# A nanobody against a DUF2635 domain-containing protein

The starting design is a 121-residue nanobody (VHH) with no reliably predicted way of sitting on its target, a DUF2635 domain-containing protein. All structures and binding effects here come from computation, and none has been measured at the bench.

Target sequence: MFIISKRRVILPSSDGTKAHTVPRDYVGEIPDWAADTDYFRALVADGKIGVPESRKDKDTQETAEKPVKVRRGDKTTEE

Starting design: QLQLVESGGGLVQPGGSLRLSCAASGFTIEDAYMAWVRQPHGKGLEYIATILGESDVIWYSDSVKGRFTISRDNAKNTLYLQMNSLKPEDTAMYYCARLVLENDYFTIRYKGQGTQVTVSS

This is the structural model for those sequences.
């Protein structure tokens, strides 16, 4: 699941056998088992974690700009 | 020297209450990942409650949620488990444990000797 978190959080699994650590200022994927919990849902409801409905919808309404060409920051040069 | 000493177990009737204590020495529980685990006779260990000190995150298994409460007293370096509405299915050896988190999985770093809880009519 794709999330946005400004704070460091620890997301325990529903069965208590594992936990996923989210660093502060995180934008990216987390395991589905970390998101499929009542605790995670409470954090989203409180506005402490963001879950965009769609990356396009949450990023901008203007999805018609040029595609992002850089998948990784292997160089800071743009073409 | 790291030690965890559990106490407060005993025999109790169904519907009764007990409070377990775990005195920790050699480390500070406020900063630690701590758990209560139990082992019914002839079965494996079951995590029932955790408190993750870094973020104060508390987790309960579905089998105890709403009936058991994990807490700590940082001044006494002591972990507690308040057990209410006890059922015969809660009969087990109860252990206090210090956990570490490795590759998203909890591993028991230290476990006490346990305290027996028996719920019987």
């Amino acid at each position: 699941m794709f999330i946005i978190s400004k704070r460091r959080v620890i997301l325990p699994s529903s069965d208590g056998t594992k936990a996923h650590t989210v660093p502060r200022d995180y934008v990216g994927e987390i395991p589905d088992w970390a998101a499929d919990t009542d605790y995670f849902r409470a954090l989203v409801a409180d506005g402490k974690i963001g879950v965009p409905e769609s990356r396009k919808d949450k990023d901008t309404q203007e999805t018609a700009e040029k595609p992002v060409k850089v998948r990784r920051g292997d160089k800071t040069t743009e073409e | 020297q790291l030690q965890l000493v559990e106490s407060g177990g005993g025999l109790v009737q169904p519907g009764g209450s007990l409070r377990l204590s775990c005195a920790a020495s050699g480390f500070t529980i406020e900063d630690a990942y701590m758990a209560w685990v139990r082992q019914p006779h002839g079965k494996g260990l079951e995590y029932i409650a955790t408190i993750l000190g870094e973020s104060d995150v508390i987790w309960y298994s579905d089998s105890v949620k709403g009936r058991f409460t994990i807490s700590r007293d940082n001044a006494k370096n002591t972990l507690y488990l308040q057990m209410n509405s006890l059922k015969p299915e809660d009969t087990a050896m109860y252990y206090c444990a210090r956990l570490v988190l490795e590759n998203d999985y909890f591993t028991i770093r230290y476990k006490g000797q346990g305290t027996q809880v028996t719920v019987s009519s």

Numbering is sequential along each chain, with no antibody scheme. Every mutation is in the binder. Each mutant is built from, and compared with, the best design so far, called the incumbent.

## The binder's CDR loops

The first mutant pairs p.Val57Gln in the CDR2 region with p.Phe106Leu in CDR3, and predicted affinity falls. Neither it nor the starting design has a dependable placement, so contacts cannot explain the loss.

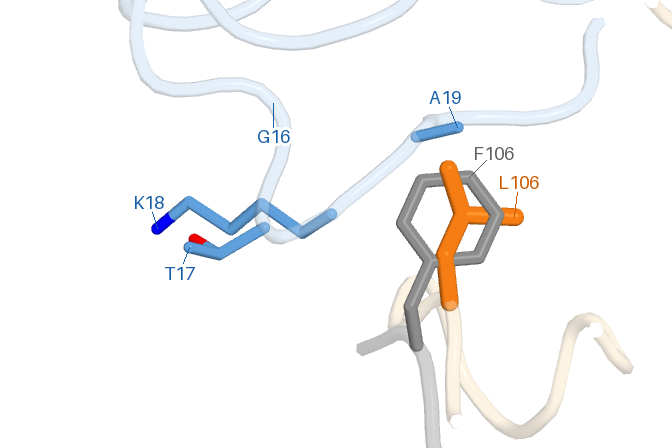
The p.Phe106Leu site, with the old side chain gray, the new one orange and target residues Gly16 to Ala19 blue. Dashes in these pictures mark polar contacts in a single prediction; the text goes by what most predictions agree on, which may be fewer bonds.

Combining p.Tyr33Gln in CDR1, p.Glu54Asp in CDR2 and p.Tyr105Lys in CDR3 gives a predicted loss. Two aromatic rings give way to flexible polar chains and an acid shortens, but the binding mode stays unresolved.

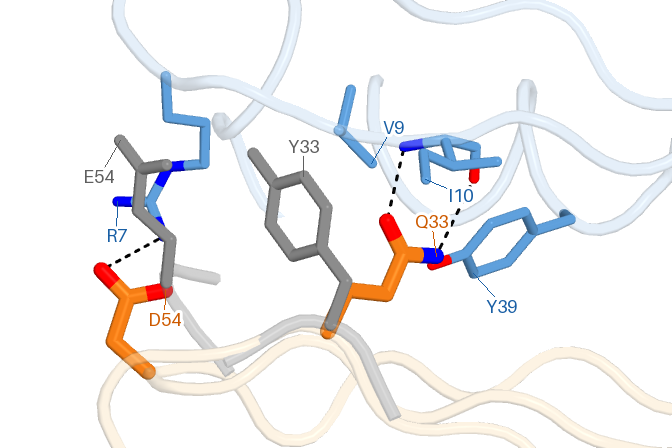
Mutations p.Tyr33Gln and p.Glu54Asp with target Arg7, Val9, Ile10 and Tyr39, the old binder overlaid on the new pose.

The mutant carrying p.Asp104Glu and p.Phe106Val ranks lower. It lengthens an acid in CDR3 and trades a nearby ring for a small branched group, again without a trustworthy interface.

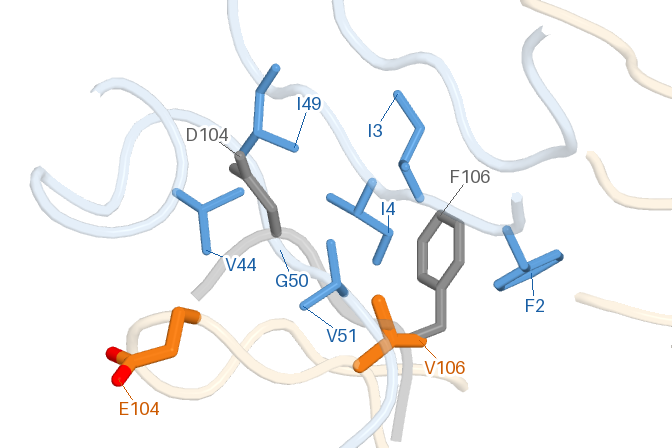
Mutations p.Asp104Glu and p.Phe106Val with target Phe2, Ile4, Val44 and Ile49, the old binder overlaid on the new pose.

Together, p.Glu54Tyr, p.Val57Tyr and p.Phe106Glu are predicted to impair binding. Tyrosines are common in antibody interfaces, yet adding two around CDR2 while making CDR3 more acidic does not settle the binder.

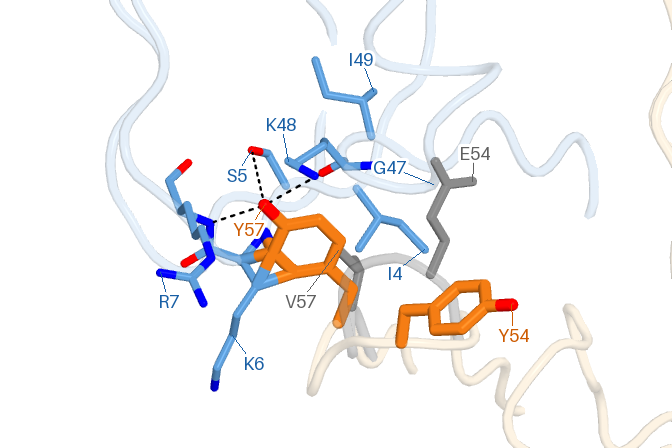
Mutations p.Val57Tyr and p.Glu54Tyr with target Ile4 to Arg7 and Gly47 to Ile49, the old binder overlaid on the new pose.

With p.Glu54Asp and p.Asp104Ser, predicted affinity decreases. Both side chains shrink and CDR3 loses a negative charge, though the placement is too uncertain to suggest a cause.

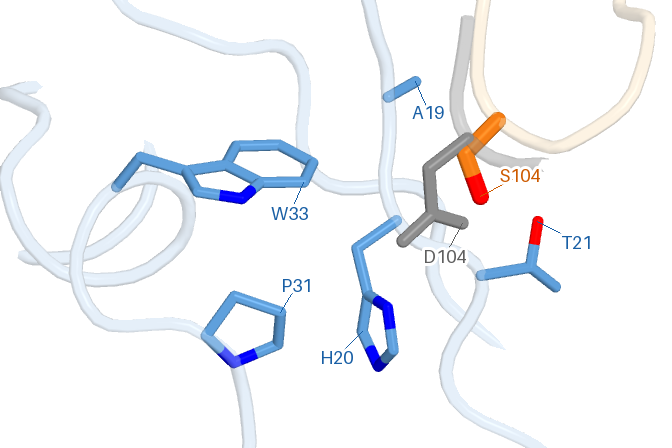
The p.Asp104Ser site with target Ala19, His20, Thr21, Pro31 and Trp33.

The pair p.Asp104Gln and p.Phe106Gly ranks lower. It removes a charge and a ring from CDR3, and there are no reliable contacts to interpret. The starting design remains the incumbent.

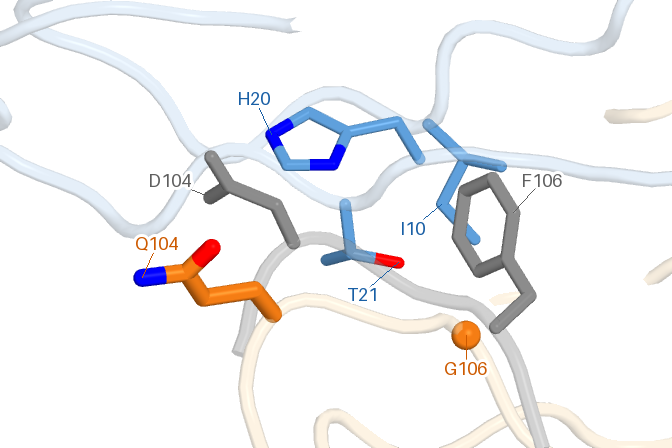
Mutations p.Asp104Gln and p.Phe106Gly with target Ile10, His20 and Thr21, the old binder overlaid on the new pose.

## CDR2, CDR3 and the target's strands

Introducing p.Val57Gln, p.Ile58Val and p.Tyr105Arg gives a large predicted gain. The binder now adopts a well-defined pose. Its Gln57 lies against target strand residues Val9 and Ile10, and hydrogen-bonds to the Ile10 backbone and to Tyr39 in a target helix. Binder Val58 only grazes Tyr39, while Arg105 rests against target Lys18.

A glutamine amide offers hydrogen bonds that valine's side chain cannot, which plausibly helps anchor the binder. However, p.Val57Gln also appears in the first, losing mutant, so the credit belongs to the combination. All three mutations enter the incumbent.

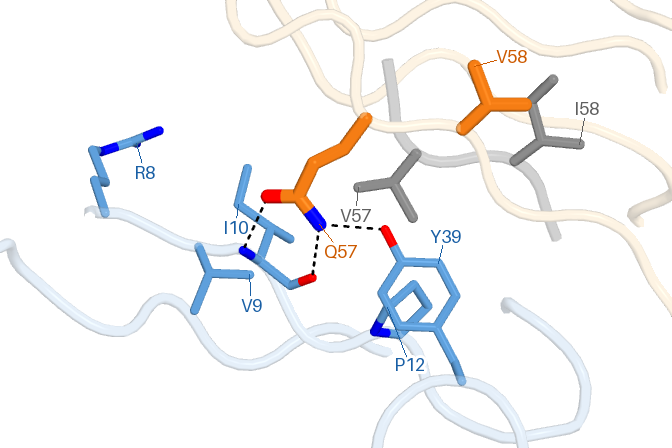
Mutations p.Val57Gln and p.Ile58Val with target Arg8, Val9, Ile10, Pro12 and Tyr39.

When p.Leu52Trp accompanies the reversion p.Gln57Val, predicted affinity falls sharply. In the incumbent, binder Leu52 sits against target Ile10 and Pro12 and Gln57 supplies hydrogen bonds, whereas the mutant has no convincing placement. The missing amide, the bulky indole or both could be responsible.

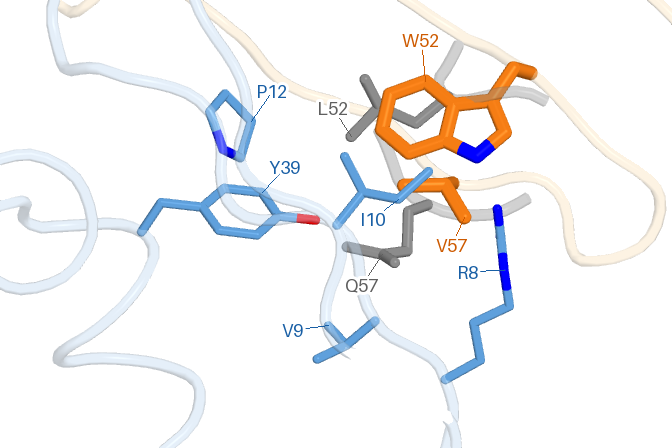
Mutations p.Gln57Val and p.Leu52Trp with target Val9, Ile10, Pro12 and Tyr39, the mutant overlaid on the earlier pose.

The set p.Leu52Phe, p.Val58Lys and p.Phe106Leu leaves predicted affinity about level. Binder Phe52 covers target Ile10 and Pro12 as leucine does. Lys58 hydrogen-bonds to target Tyr39 through its backbone, and Gln57 gains packing with Tyr39 while losing it with Val9.

Like phenylalanine, binder Leu106 lies along target Thr17, Lys18 and Ala19 and pairs backbone to backbone with Thr17. Either hydrophobic residue seems acceptable in this pose, although opposing effects could cancel. The incumbent stays.

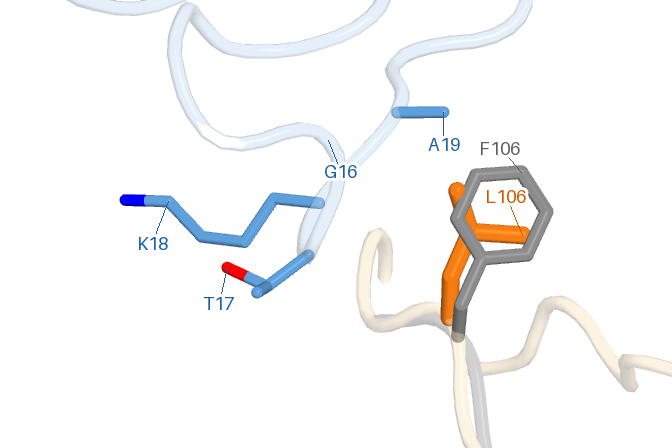
The p.Phe106Leu site with target Gly16, Thr17, Lys18 and Ala19.

Making p.Leu52Ile with p.Asp104Glu is predicted to impair binding. Binder Ile52 keeps target Ile10 but loses Pro12, and Gln57 slips off target Val9. The incumbent's Asp104 nestles against target Ala19, His20 and Trp33. Glu104 gives up that packing, though it retains the hydrogen bond to His20 and the backbone pairing with Ala19. Both swaps preserve chemical class, which suggests that shape matters at one or both sites.

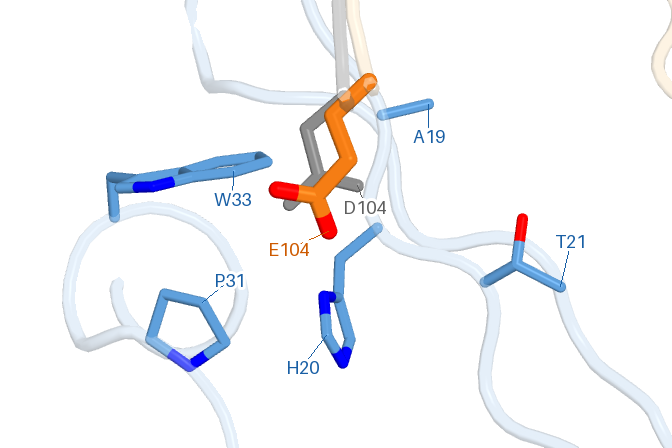
The p.Asp104Glu site with target Ala19, His20, Thr21, Pro31 and Trp33.

## The surfaces around target Ile10 and Ala19

With p.Leu52Phe and p.Gly53Asp, predicted affinity rises. Binder Phe52 maintains the packing with target Ile10 and Pro12. Where Gly53 has no steady partner, Asp53 forms a salt bridge with Arg8 in a target loop, and binder Glu54 gains packing against the same arginine. The new charge pair is a likely contributor, since Phe52 also occurs in a neutral mutant, but it is not tested alone. Both mutations are carried forward.

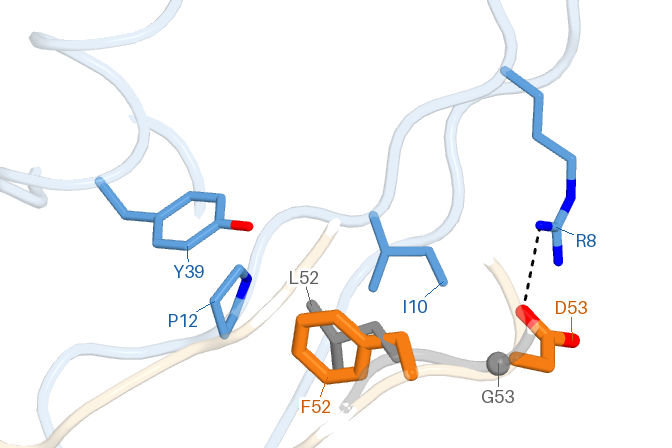
Mutations p.Leu52Phe and p.Gly53Asp with target Arg8, Ile10, Pro12 and Tyr39.

In CDR3, p.Leu101Phe plus p.Asp104Glu produces a large predicted loss. Binder Phe101 touches target Ala19, as leucine does. Glu104 again keeps its hydrogen bonds while shedding the packing with target Ala19, His20 and Trp33, and binder Glu54 loses its packing with Arg8. The repeated pattern suggests that the longer acid fits poorly, although the larger residue at 101 may add to the cost.

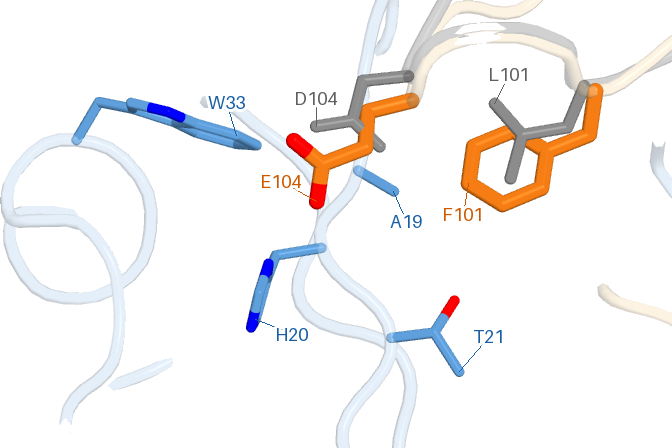
Mutations p.Asp104Glu and p.Leu101Phe with target Ala19, His20, Thr21 and Trp33, the old binder overlaid on the new pose.

The CDR2 mutant with p.Phe52Ala and p.Glu54Ile ranks far lower, and its position on the target becomes uncertain. Alanine removes the ring covering target Ile10 and Pro12. Isoleucine cannot reproduce the salt bridge that binder Glu54 makes with target Arg8 in the incumbent. Either change could undermine the pose.

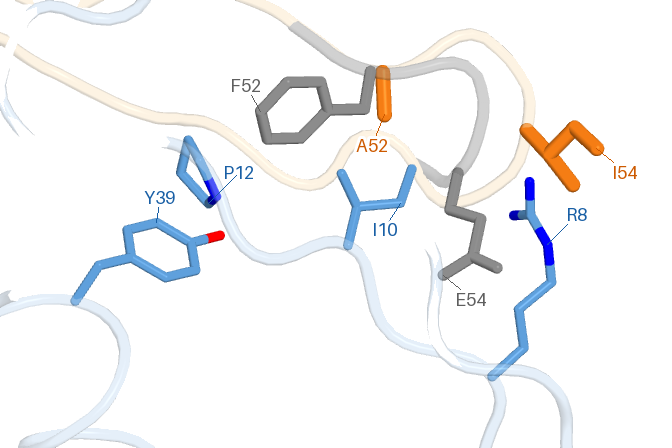
Mutations p.Phe52Ala and p.Glu54Ile with target Arg8, Ile10, Pro12 and Tyr39, the mutant overlaid on the earlier pose.

After p.Gln57Val and p.Leu101Phe, predicted affinity decreases steeply, and no clear binding mode survives. The mutant lacks the amide that bonds to target Ile10 and Tyr39, and enlarges the side chain facing Ala19. Phe101 is compatible with a defined pose in an earlier mutant, while both reversions to Val57 lose it. That points toward a need for Gln57, without isolating its effect.

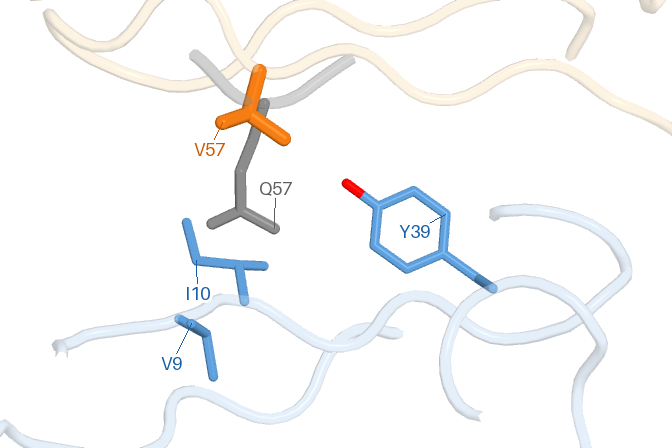
The p.Gln57Val site with target Val9, Ile10 and Tyr39, the mutant overlaid on the earlier pose.

## CDR1 and the neighboring loops

Changing CDR1 by p.Ala32Tyr and p.Tyr33His is predicted to improve binding. Binder position 32 has no steady target contact before or after, and His33 only brushes target Ile10, which Tyr33 packs against. Elsewhere, binder Asp53 gains a backbone hydrogen bond to target Arg8 as Glu54 loses its packing there. The direct contacts do not explain the gain, which may reflect an adjustment of neighboring loops. Both mutations join the incumbent.

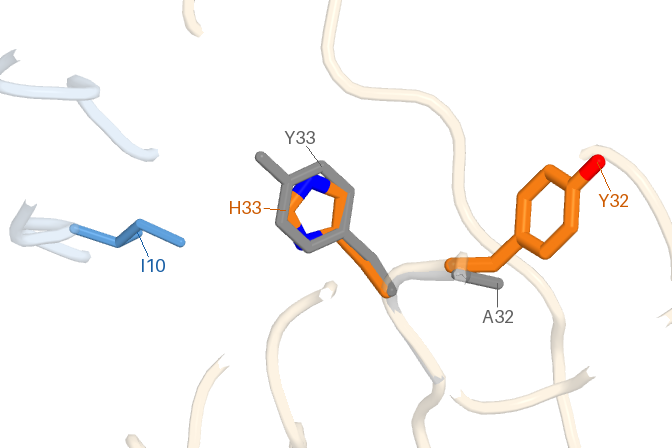
Mutations p.Tyr33His and p.Ala32Tyr with target Ile10, the old binder overlaid on the new pose.

Replacing two acids through p.Glu54Gln and p.Asp104Leu brings a predicted loss. Binder position 54 makes only glancing contact with target Arg8 in either form. Leu104 keeps the backbone pairing with target Ala19 and the packing with Trp33, but loses the His20 hydrogen bond and the packing with Ala19 and His20. That lost fit seems the likelier cause, and a new hydrogen bond from binder Trp59 to the target's Ser14 backbone apparently does not make up for it.

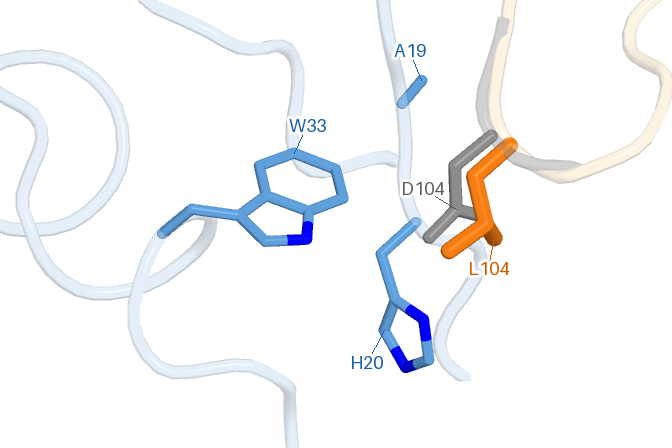
The p.Asp104Leu site with target Ala19, His20 and Trp33, the old binder overlaid on the new pose.

With p.Phe52Trp, p.Leu101Tyr and p.Arg105Ile, predicted affinity falls a long way, and the binder can no longer be placed reliably. Larger rings replace the side chains meeting target Ile10, Pro12 and Ala19, so crowding is plausible. Isoleucine removes a positive charge close to target Lys18, but also the long chain that lies against it. These effects cannot be separated, and the incumbent is retained.

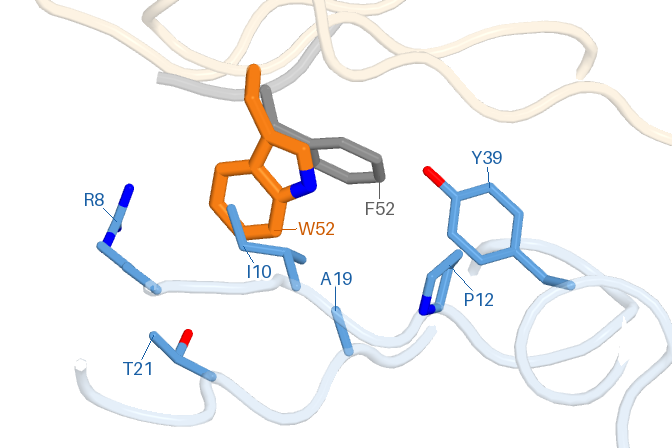
The p.Phe52Trp site with target Arg8, Ile10, Pro12, Ala19 and Tyr39, the mutant overlaid on the earlier pose.

## The whole interface

The best design overall carries p.Ala32Tyr, p.Tyr33His, p.Leu52Phe, p.Gly53Asp, p.Val57Gln, p.Ile58Val and p.Tyr105Arg. It ranks far higher than the starting design and has a confidently predicted interface.

Final design: QLQLVESGGGLVQPGGSLRLSCAASGFTIEDYHMAWVRQPHGKGLEYIATIFDESDQVWYSDSVKGRFTISRDNAKNTLYLQMNSLKPEDTAMYYCARLVLENDRFTIRYKGQGTQVTVSS

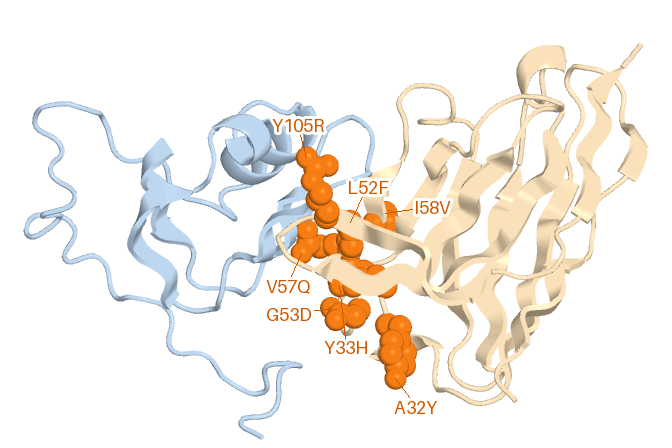
The final complex, with the target pale blue, the binder pale orange and side chains that differ from the start as orange spheres.

Around target Arg8 to Pro12, the predictions favor a binder with Gln57 to hydrogen-bond to the Ile10 backbone and Tyr39, phenylalanine or leucine at 52 to cover Ile10 and Pro12, and Asp53 to pair with Arg8. Binder position 58 bonds to Tyr39 through its backbone, so its side chain appears less constrained. Tyr32 and His33 are favored as a pair, despite little direct contact.

Along target Thr17 to His20, the predictions favor the short acid Asp104 beside His20 and Trp33, leucine at 101 against Ala19, and phenylalanine or leucine at 106. The binder backbone at 104 and 106 pairs with target Ala19 and Thr17, and Arg105 lies against Lys18 despite their like charges. Two untested binder aromatics complete the surface: Tyr47 meets target Thr17, while Trp59 contacts Pro12, Asp15, Gly16 and Tyr39 and hydrogen-bonds to the Ser13 backbone.

The predictions disfavor valine at 57, tryptophan, alanine or isoleucine at 52, aromatic rings at 101, and every replacement tried for Asp104. Each of these preferences is inferred from mutations made in combination.